# Mutating a minibinder against a YjgF-like protein

Our target was a YjgF-like protein from the fungus Postia placenta. Its binding site was a helical surface bordered by loops, with a mixture of charged, polar and nonpolar side chains.

The target sequence: MDIDVSPTRDTTRRVQYCSKWKRIGNTIYVSASVGCDMMYHQRAPTPREQMELGIANMMAAVQGAGSNKDYIAKLTMYLTRKDNHFDMMMSILAQYFGKPEDVPPWTCLGVSALPQATCFAIECICEFPGQLPPSGTATLSGRSVTSETPNQDYDA

The starting binder, 65 residues long: MIENVRARVRRVNAPEQVADFNAFRSGERLYVIVDGRVVLRFRLIDGRFRRVLGPPDRPLEAEVL

In silico complex, binder last:
């Protein structure tokens, strides 16, 4: 890859105290994403941009786990100013997912605060759409990173 | 116009340095995704996606494929 996408310092180290996603069987649990730049740790300047970036961050994790938009089973969204931002959030969801019946089931909560003083967070549960190789004989390529390994069988 | 796309990213000062990435487009904003993370952000300016929040001496442009 000829384009260096890293900053001049390594800012891609984990700043989050948890896995970004975890797969158990065919189900993928994705941690909440906020509207902050992962490379420069800077909050997007407007509520709309925070929603766009938060969704982009979530979708990056979904794709990194081997899933996609069509396999999102549940969305959960958080707004610090729900009365002010709910309609904007719903407009963005409608533009991304389309018809109401194609929007995943969702919950939206008003909350007092979110990390880094952001106004929006989003998380999801999605399904892995591909075939899984058998556990214990799988290589890391194309395999769930959260599957039990043969070594854990000795401890069960 | 919010969608997952492919994007071609090019170094402005060395245009032979080009690569294609998965990206998330929302209107006039484009977010390049690598290894499960958003690593580049672009805004549409004068018909071209230009990088935001990056080193000013290494400008990047992008196009949706």
């Amino acid at each position: 890859m000829d384009i260096d996408v890293s900053p001049t310092r390594d800012t891609t180290r984990r700043v989050q105290y948890c896995s970004k996603w975890k797969r158990i069987g065919n189900t993928i649990y994705v941690s909440a994403s906020v509207g902050c730049d992962m490379m420069y740790h800077q909050r997007a300047p407007t509520p709309r941009e925070q929603m766009e970036l938060g969704i982009a961050n979530m979708m990056a994790a979904v794709q990194g786990a081997g899933s996609n938009k069509d396999y999102i089973a549940k969305l959960t969204m958080y707004l610090t100013r729900k009365d002010n931002h709910f309609d904007m959030m719903m407009s963005i969801l409608a533009q991304y997912f389309g018809k109401p019946e194609d929007v995943p089931p969702w919950t939206c909560l008003g909350v007092s605060a979110l990390p880094q003083a952001t106004c929006f967070a989003i998380e999801c549960i999605c399904e892995f759409p591909g075939q899984l190789p058998p556990s214990g004989t799988a290589t890391l390529s194309g395999r769930s990173v959260t599957s039990e390994t043969p070594n854990q069988d000795y401890d069960a | 116009m919010i969608e997952n796309v492919r994007a071609r990213v090019r170094r402005v000062n060395a245009p032979e340095q080009v690569a294609d990435f998965n990206a998330f487009r929302s209107g006039e904003r484009l977010y390049v995704i690598v290894d499960g993370r958003v690593v580049l952000r672009f805004r549409l300016i004068d018909g071209r996606f230009r990088r935001v929040l990056g080193p000013p001496d290494r400008p990047l442009e992008a196009e949706v494929l």

Each mutant was made from the best design so far and compared with it, and every mutation was in the binder. All structures and binding outcomes here were estimated by computation, and none was measured.

## E3R and R29W

We begin with charge. Binder Glu3 only grazed target Tyr96, while binder Arg29 formed a salt bridge with target Glu49. Changing them to arginine and tryptophan left the prediction about level, so the starting design stayed.

Arg3 found no lasting partner. Trp29 lay against target Glu49 and hydrogen-bonded to Glu52, perhaps making up for the lost salt bridge.

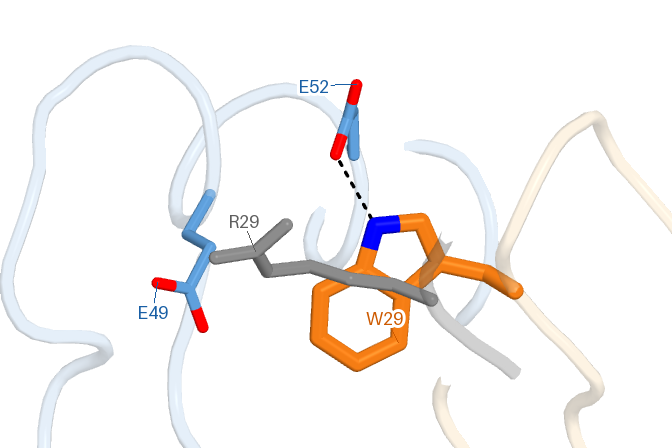
R29W beside target Glu49 and Glu52, with the old side chain gray, the new one orange and target residues blue. Each close-up shows one of several predicted models, with close polar atoms joined by dashes; the text goes by what most predictions agree on, which may be fewer bonds.

## E3S and R58K

Here binder Glu3, at the edge of target Tyr96, became serine, and Arg58, a loop residue without a regular partner, became lysine. The mutant came out ahead in the prediction, and both mutations were carried forward.

Ser3 still only brushed target Tyr96, and Lys58 remained free. The contacts did not explain the gain.

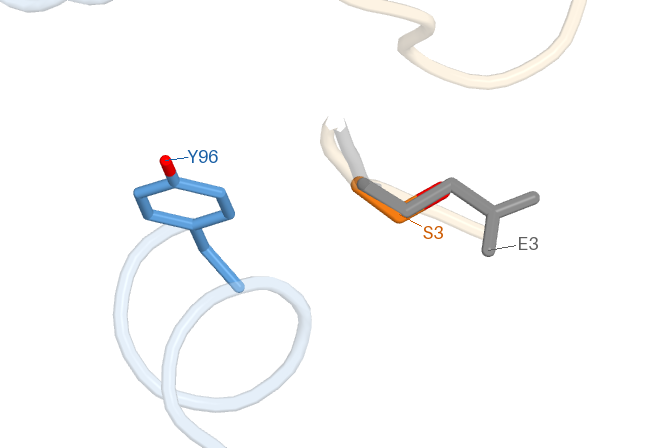
E3S beside target Tyr96.

## V5L

Val5, on the binder's first strand, made no sustained contact with the target. Enlarging it to leucine was computed to be strongly unfavorable.

Leu5 made none either, but nearby Ile2 lost its packing against target Ile92 and Gln95, and binder Asn4 lost its hydrogen bond to target Tyr96. Beta-branched valine suits strands, so leucine may have unsettled this one and displaced its neighbors.

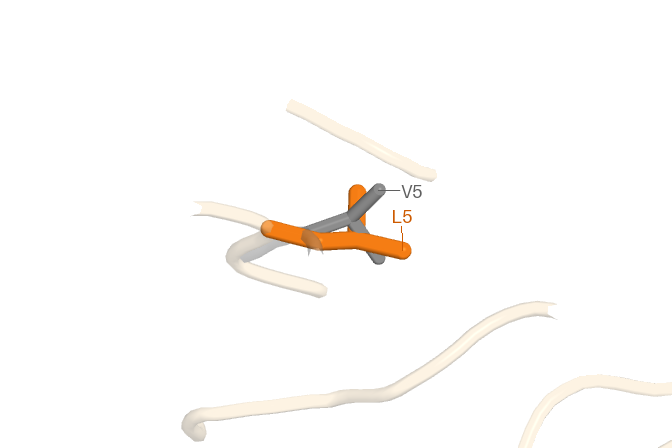
V5L, with the old binder laid onto the new pose and no target residue close enough to draw.

## V18T and R29Y

Binder Val18, which skimmed target Asp2 and Ile3, became threonine. Binder Arg29, now salt-bridged to target Glu49 and Glu52 though close to positive Arg48, became tyrosine. This pair came out far behind in the prediction.

Thr18 still skimmed target Ile3, and Tyr29 hydrogen-bonded to target Glu49, but binder Tyr31 lost its hold on Glu52. Weaker engagement of that acidic patch was a plausible cause, although the threonine could also have contributed.

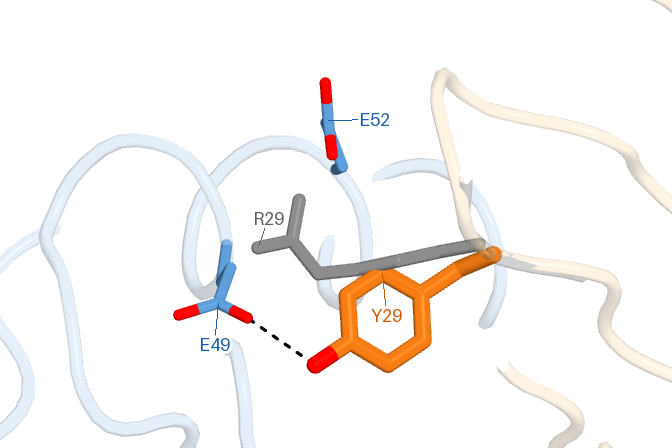
R29Y beside target Glu49 and Glu52.

## N4Q and R11N

On the binder's first strand, Asn4 hydrogen-bonded to target Tyr96, and Arg11 rested on target Ile3. Substituting glutamine and asparagine, respectively, was computed to be unfavorable.

Gln4 left Tyr96 for faint contacts with target Gln63 and Asn68, and Asn11 scarcely reached Ile3. Binder Ile2 also lost packing. Glutamine's extra methylene may have misplaced the amide, but the two effects could not be separated.

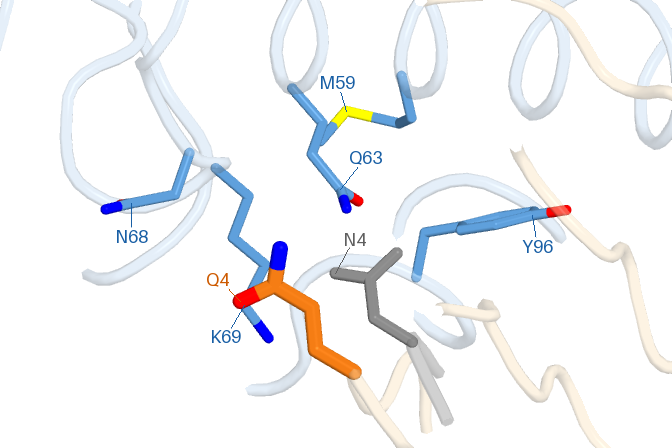
N4Q among target Met59, Gln63, Asn68, Lys69 and Tyr96.

## V9A and Y31F

Binder Val9, against target Ile3, became alanine. Binder Tyr31, which lay across target Glu52, Leu53 and Ala56 and hydrogen-bonded to Glu52, became phenylalanine. The prediction hardly moved, and neither mutation was kept.

Ala9 nearly lost contact. Phe31 retained the ring's packing without the hydrogen bond, while binder Arg43 gained a salt bridge to target Glu49. Perhaps the hydroxyl mattered little here, or the new bridge compensated.

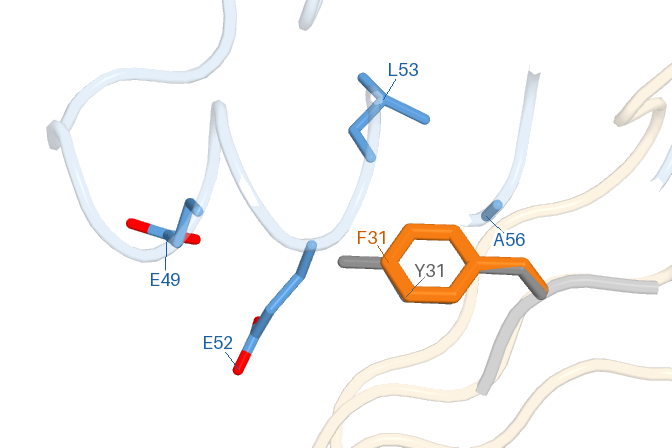
Y31F beside target Glu49, Glu52, Leu53 and Ala56.

## V38S and R41K

Val38, in a binder loop, sat against target Ala56 and Asn57. Binder Arg41, on the fourth strand, formed salt bridges with target Asp37 and Glu49 and leaned on Leu53. With serine and lysine in their places, the mutant came out far ahead in the prediction and became the best design so far.

Ser38 only brushed target Met39 and Ala60, and Lys41 lay against target Asp37 and Leu53 without the bridges. But the binder had shifted, gaining hydrogen bonds from its Ile2 backbone to target Gln95, its Asn4 to the Tyr96 backbone, and its Asn22 to Gln63. The smaller side chains may have allowed a better overall fit.

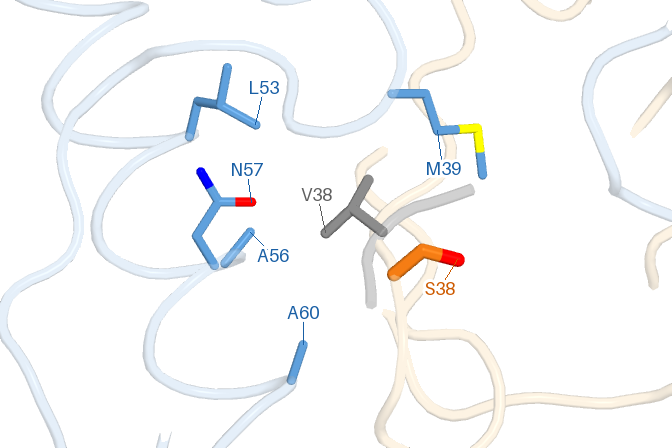
V38S among target Met39, Leu53, Ala56, Asn57 and Ala60.

## K41R and K58Q

Binder Lys41, against target Asp37 and Leu53, reverted to arginine. Binder Lys58, which by now paired with target Asp4 and touched Thr8, became glutamine. The computed effect was roughly neutral, and both lysines stayed.

Arg41 regained the Asp37 salt bridge as Gln58 lost the one to Asp4. This hinted that Ser38 had driven the previous gain, though these two changes might simply have canceled.

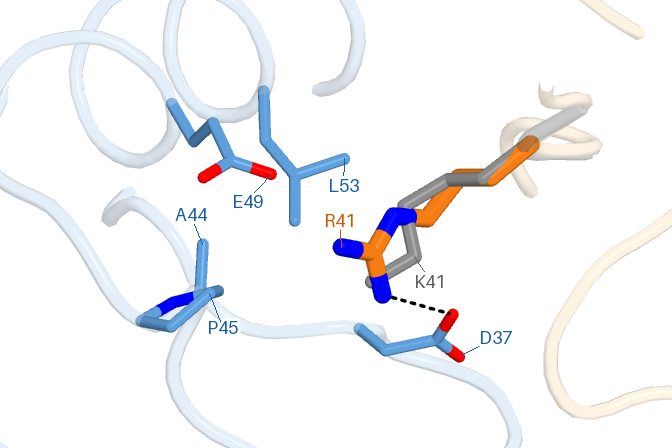
K41R near target Asp37, Glu49 and Leu53.

## V9Y and R11W

Binder Val9 and Arg11 both lightly touched target Ile3, with Arg11 also near target Asp4. When they became tyrosine and tryptophan, the mutant fell behind in the prediction.

The binder shifted, and neither ring found a stable partner. Their combined bulk on one face of the strand may have been awkward to accommodate.

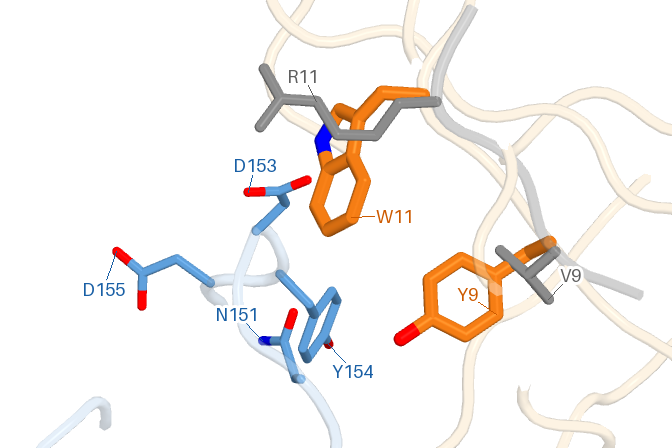
R11W and V9Y near target Asn151, Asp153, Tyr154 and Asp155, with the old binder laid onto the new pose.

## S26D and G36H

Binder Ser26 hydrogen-bonded to target Glu52, while Gly36, in a binder loop, passed close to target Ala60, Gln63 and Gly64. Introducing aspartate and histidine there was computed to be highly unfavorable.

The binder could no longer be placed reliably, leaving only chemistry to reason from. Aspartate could have repelled Glu52, and histidine could have crowded a spot suited to glycine.

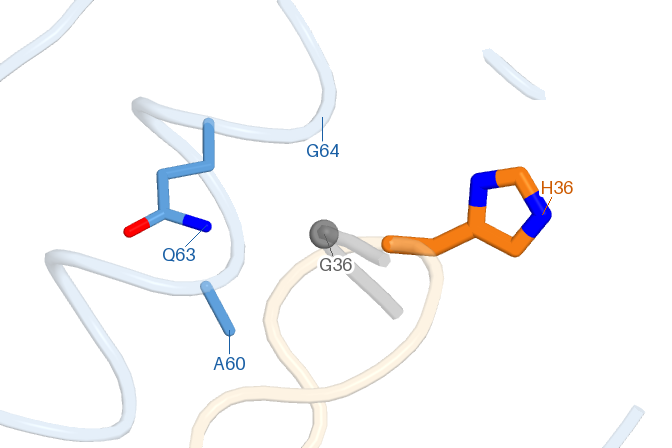
G36H near target Ala60, Gln63 and Gly64, with the mutant laid onto the earlier design's pose.

## R37N and D57H

The binder loop residues Arg37 and Asp57 had glancing contacts with target Ala60 and Thr8, respectively. Exchanging them for asparagine and histidine gave a near tie in the prediction, and they were left as they had been.

Although the pose moved, Asn37 only skirted the target around Ala60, and His57 just reached target Ala156. Both positions appeared peripheral.

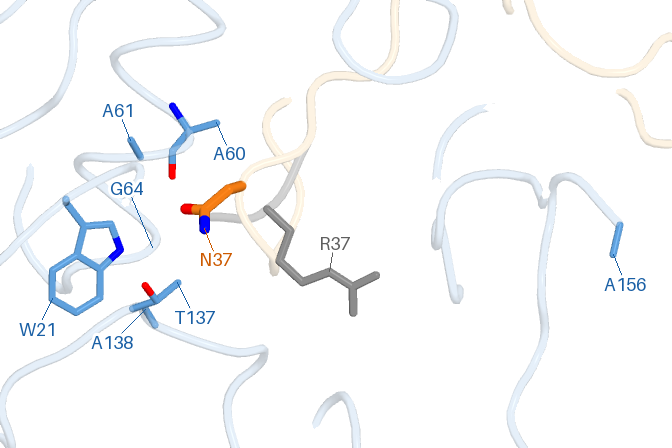
R37N with target residues including Trp21, Ala60, Ala61 and Gly64.

## R11Y and D20E

Binder Arg11, loosely beside target Ile3 and Asp4, became tyrosine, and binder Asp20, with no consistent contact, became glutamate. This mutant was computed to be about neutral and was set aside.

Tyr11 settled against target Met1 and Ile3 and hydrogen-bonded to the Asp4 backbone, while Glu20 stayed unengaged. Extra contact with the target's N-terminus seemed to be worth little.

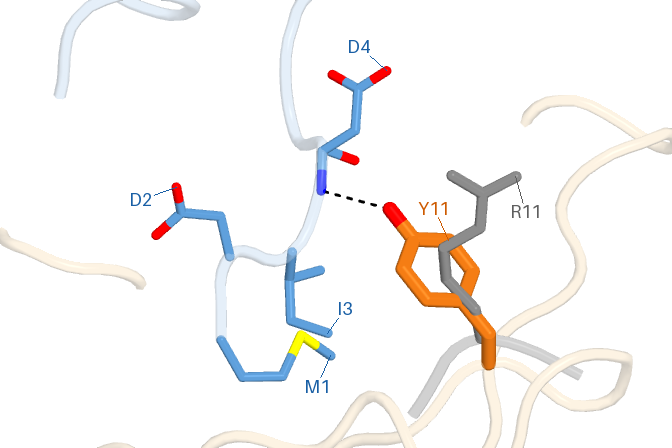
R11Y beside target Met1, Asp2, Ile3 and Asp4.

## N4H

Binder Asn4 rested on target Tyr96 and hydrogen-bonded to its backbone. Histidine in its place came out about even in the prediction, so asparagine remained.

His4 preserved both interactions and reached target Lys69, although binder Ile2 lost target Ile92 and binder Asn22 lost its bond to Gln63. Holding on to Tyr96, which glutamine had not done, may explain why histidine was tolerated.

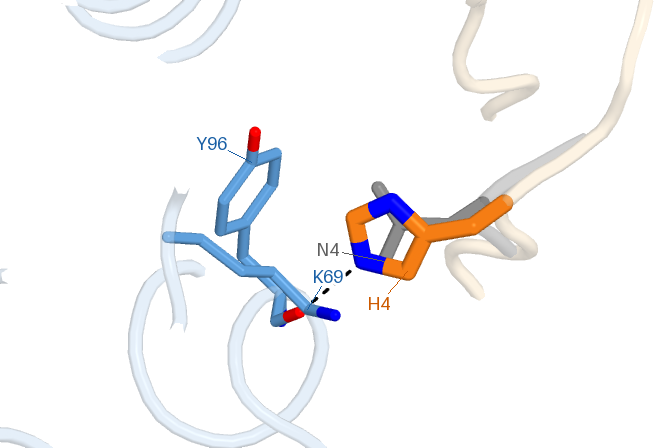
N4H beside target Lys69 and Tyr96.

## V9Y and Y31K

Binder Val9, just touching target Ile3, became tyrosine. Binder Tyr31, spread over target Glu52, Leu53 and Ala56, became lysine. The prediction put this mutant far behind.

No dependable bound arrangement emerged. Losing the ring was the likelier cause, since flexible, charged lysine cannot supply the same flat surface. However, V9Y had already appeared in an unfavorable mutant and could have shared the blame.

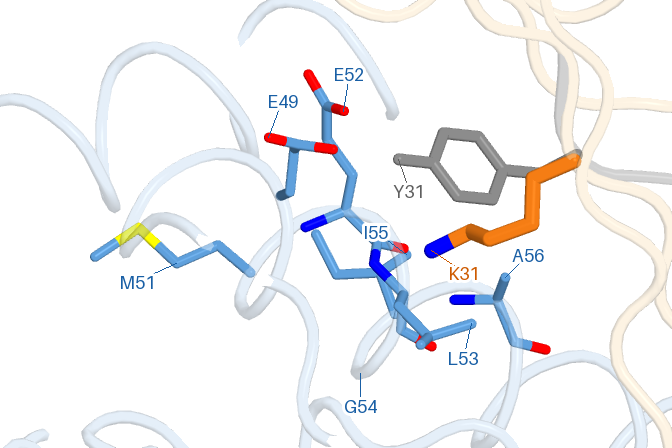
Y31K near target Glu52, Leu53 and Ala56, with the mutant laid onto the earlier design's pose.

## Y31F and S38A

These mutations each removed a hydroxyl: from binder Tyr31, hydrogen-bonded to target Glu52, and from binder Ser38, lightly touching target Met39 and Ala60. Together they were computed to be unfavorable.

Phe31 kept its packing but lost the bond, Ala38 kept the same faint contacts, and binder Lys41 gained a salt bridge to target Asp37. Since Y31F had been tolerated alongside V9A, either serine mattered or the tyrosine hydroxyl may have counted for more in this pose.

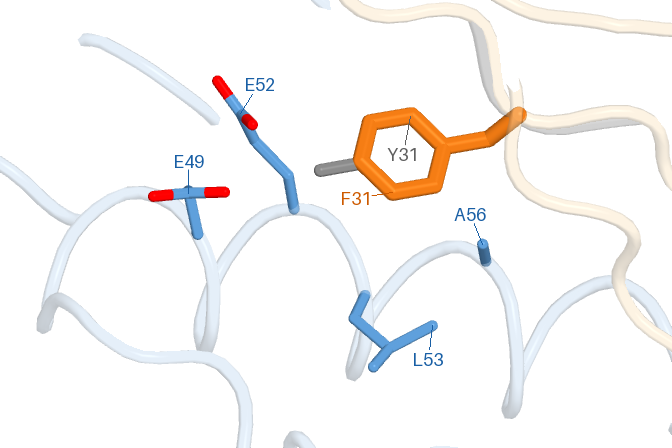
Y31F with target Glu49, Glu52, Leu53 and Ala56.

## V39P

Val39, in a binder loop, lay against target Leu53, Ala56 and Asn57. Proline there came out ahead in the prediction and was carried forward.

The binder shifted, placing Pro39 on target Ala56, Asn57 and Ala60. Binder Ile33 gained contact with Ala56, and binder Asp35 hydrogen-bonded to target Gln63. Proline restricts the backbone, so it may have held the loop in a shape that matched the helix.

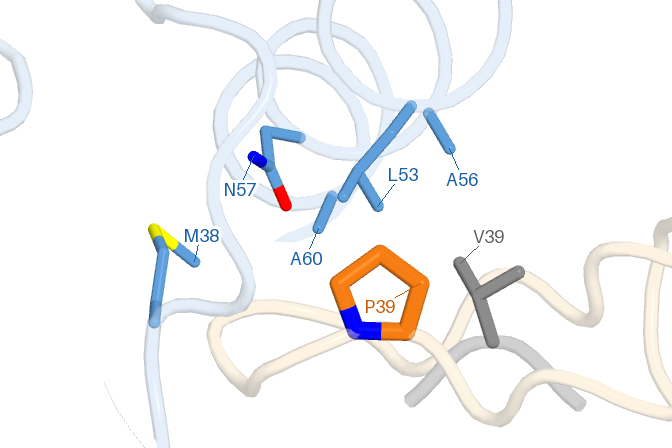
V39P among target Met38, Leu53, Ala56, Asn57 and Ala60.

## R11N and F21V

In the new pose, binder Arg11 grazed target Gln152 and Asp153, and binder Phe21 rested on target Thr149 and Tyr154. Shortening them to asparagine and valine left the mutant behind in the prediction.

Asn11 now brushed target Ile3, Val21 touched target Met1, and binder Asn22 lost its bond to Gln63. Losing the aromatic packing was a plausible cause, but both mutants containing R11N had been unfavorable, so neither mutation could be singled out.

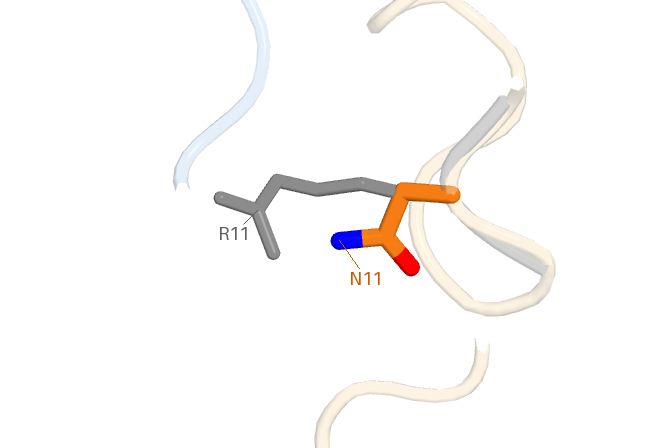
R11N, with the old binder laid onto the new pose and no target residue near enough to draw.

## The final design and what this target wants

The best design overall carried E3S, V38S, V39P, R41K and R58K. It came out far ahead of the start in the prediction, with a confidently modelled interface.

Its sequence: MISNVRARVRRVNAPEQVADFNAFRSGERLYVIVDGRSPLKFRLIDGRFRRVLGPPDKPLEAEVL

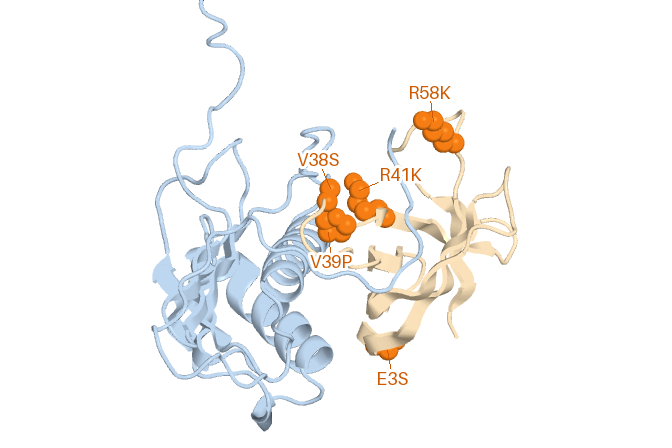
The final complex, with the target pale blue, the binder pale orange and side chains that differ from the start as orange spheres.

So what did the predictions favor? At the center, they favored aromatic binder residues, Phe24 and Tyr31, over the target helix around Ala56. The target's Glu49 and Glu52 were met by the binder's hydroxyl-bearing Ser26 and Tyr31 and positive Arg29. Near target Tyr96, the binder used nonpolar Ile2 and a hydrogen-bonding asparagine or histidine at position 4. Binder Phe21, Leu40 and Leu60 gathered around target Tyr154, while binder Lys41 and Leu53 met the loop at target Asp37.

In the binder loop crossing the helix, the predictions favored small, polar Ser38, which arrived together with Lys41, and rigid Pro39, the only gain traced to a single mutation.

They argued against leucine at binder position 5, even without direct contact. With less certainty, because these mutations came in pairs, they also argued against removing the rings at 21 or 31, an acid at 26, bulk at 36, tyrosine at 29, glutamine at 4, asparagine at 11, and large aromatics at both 9 and 11.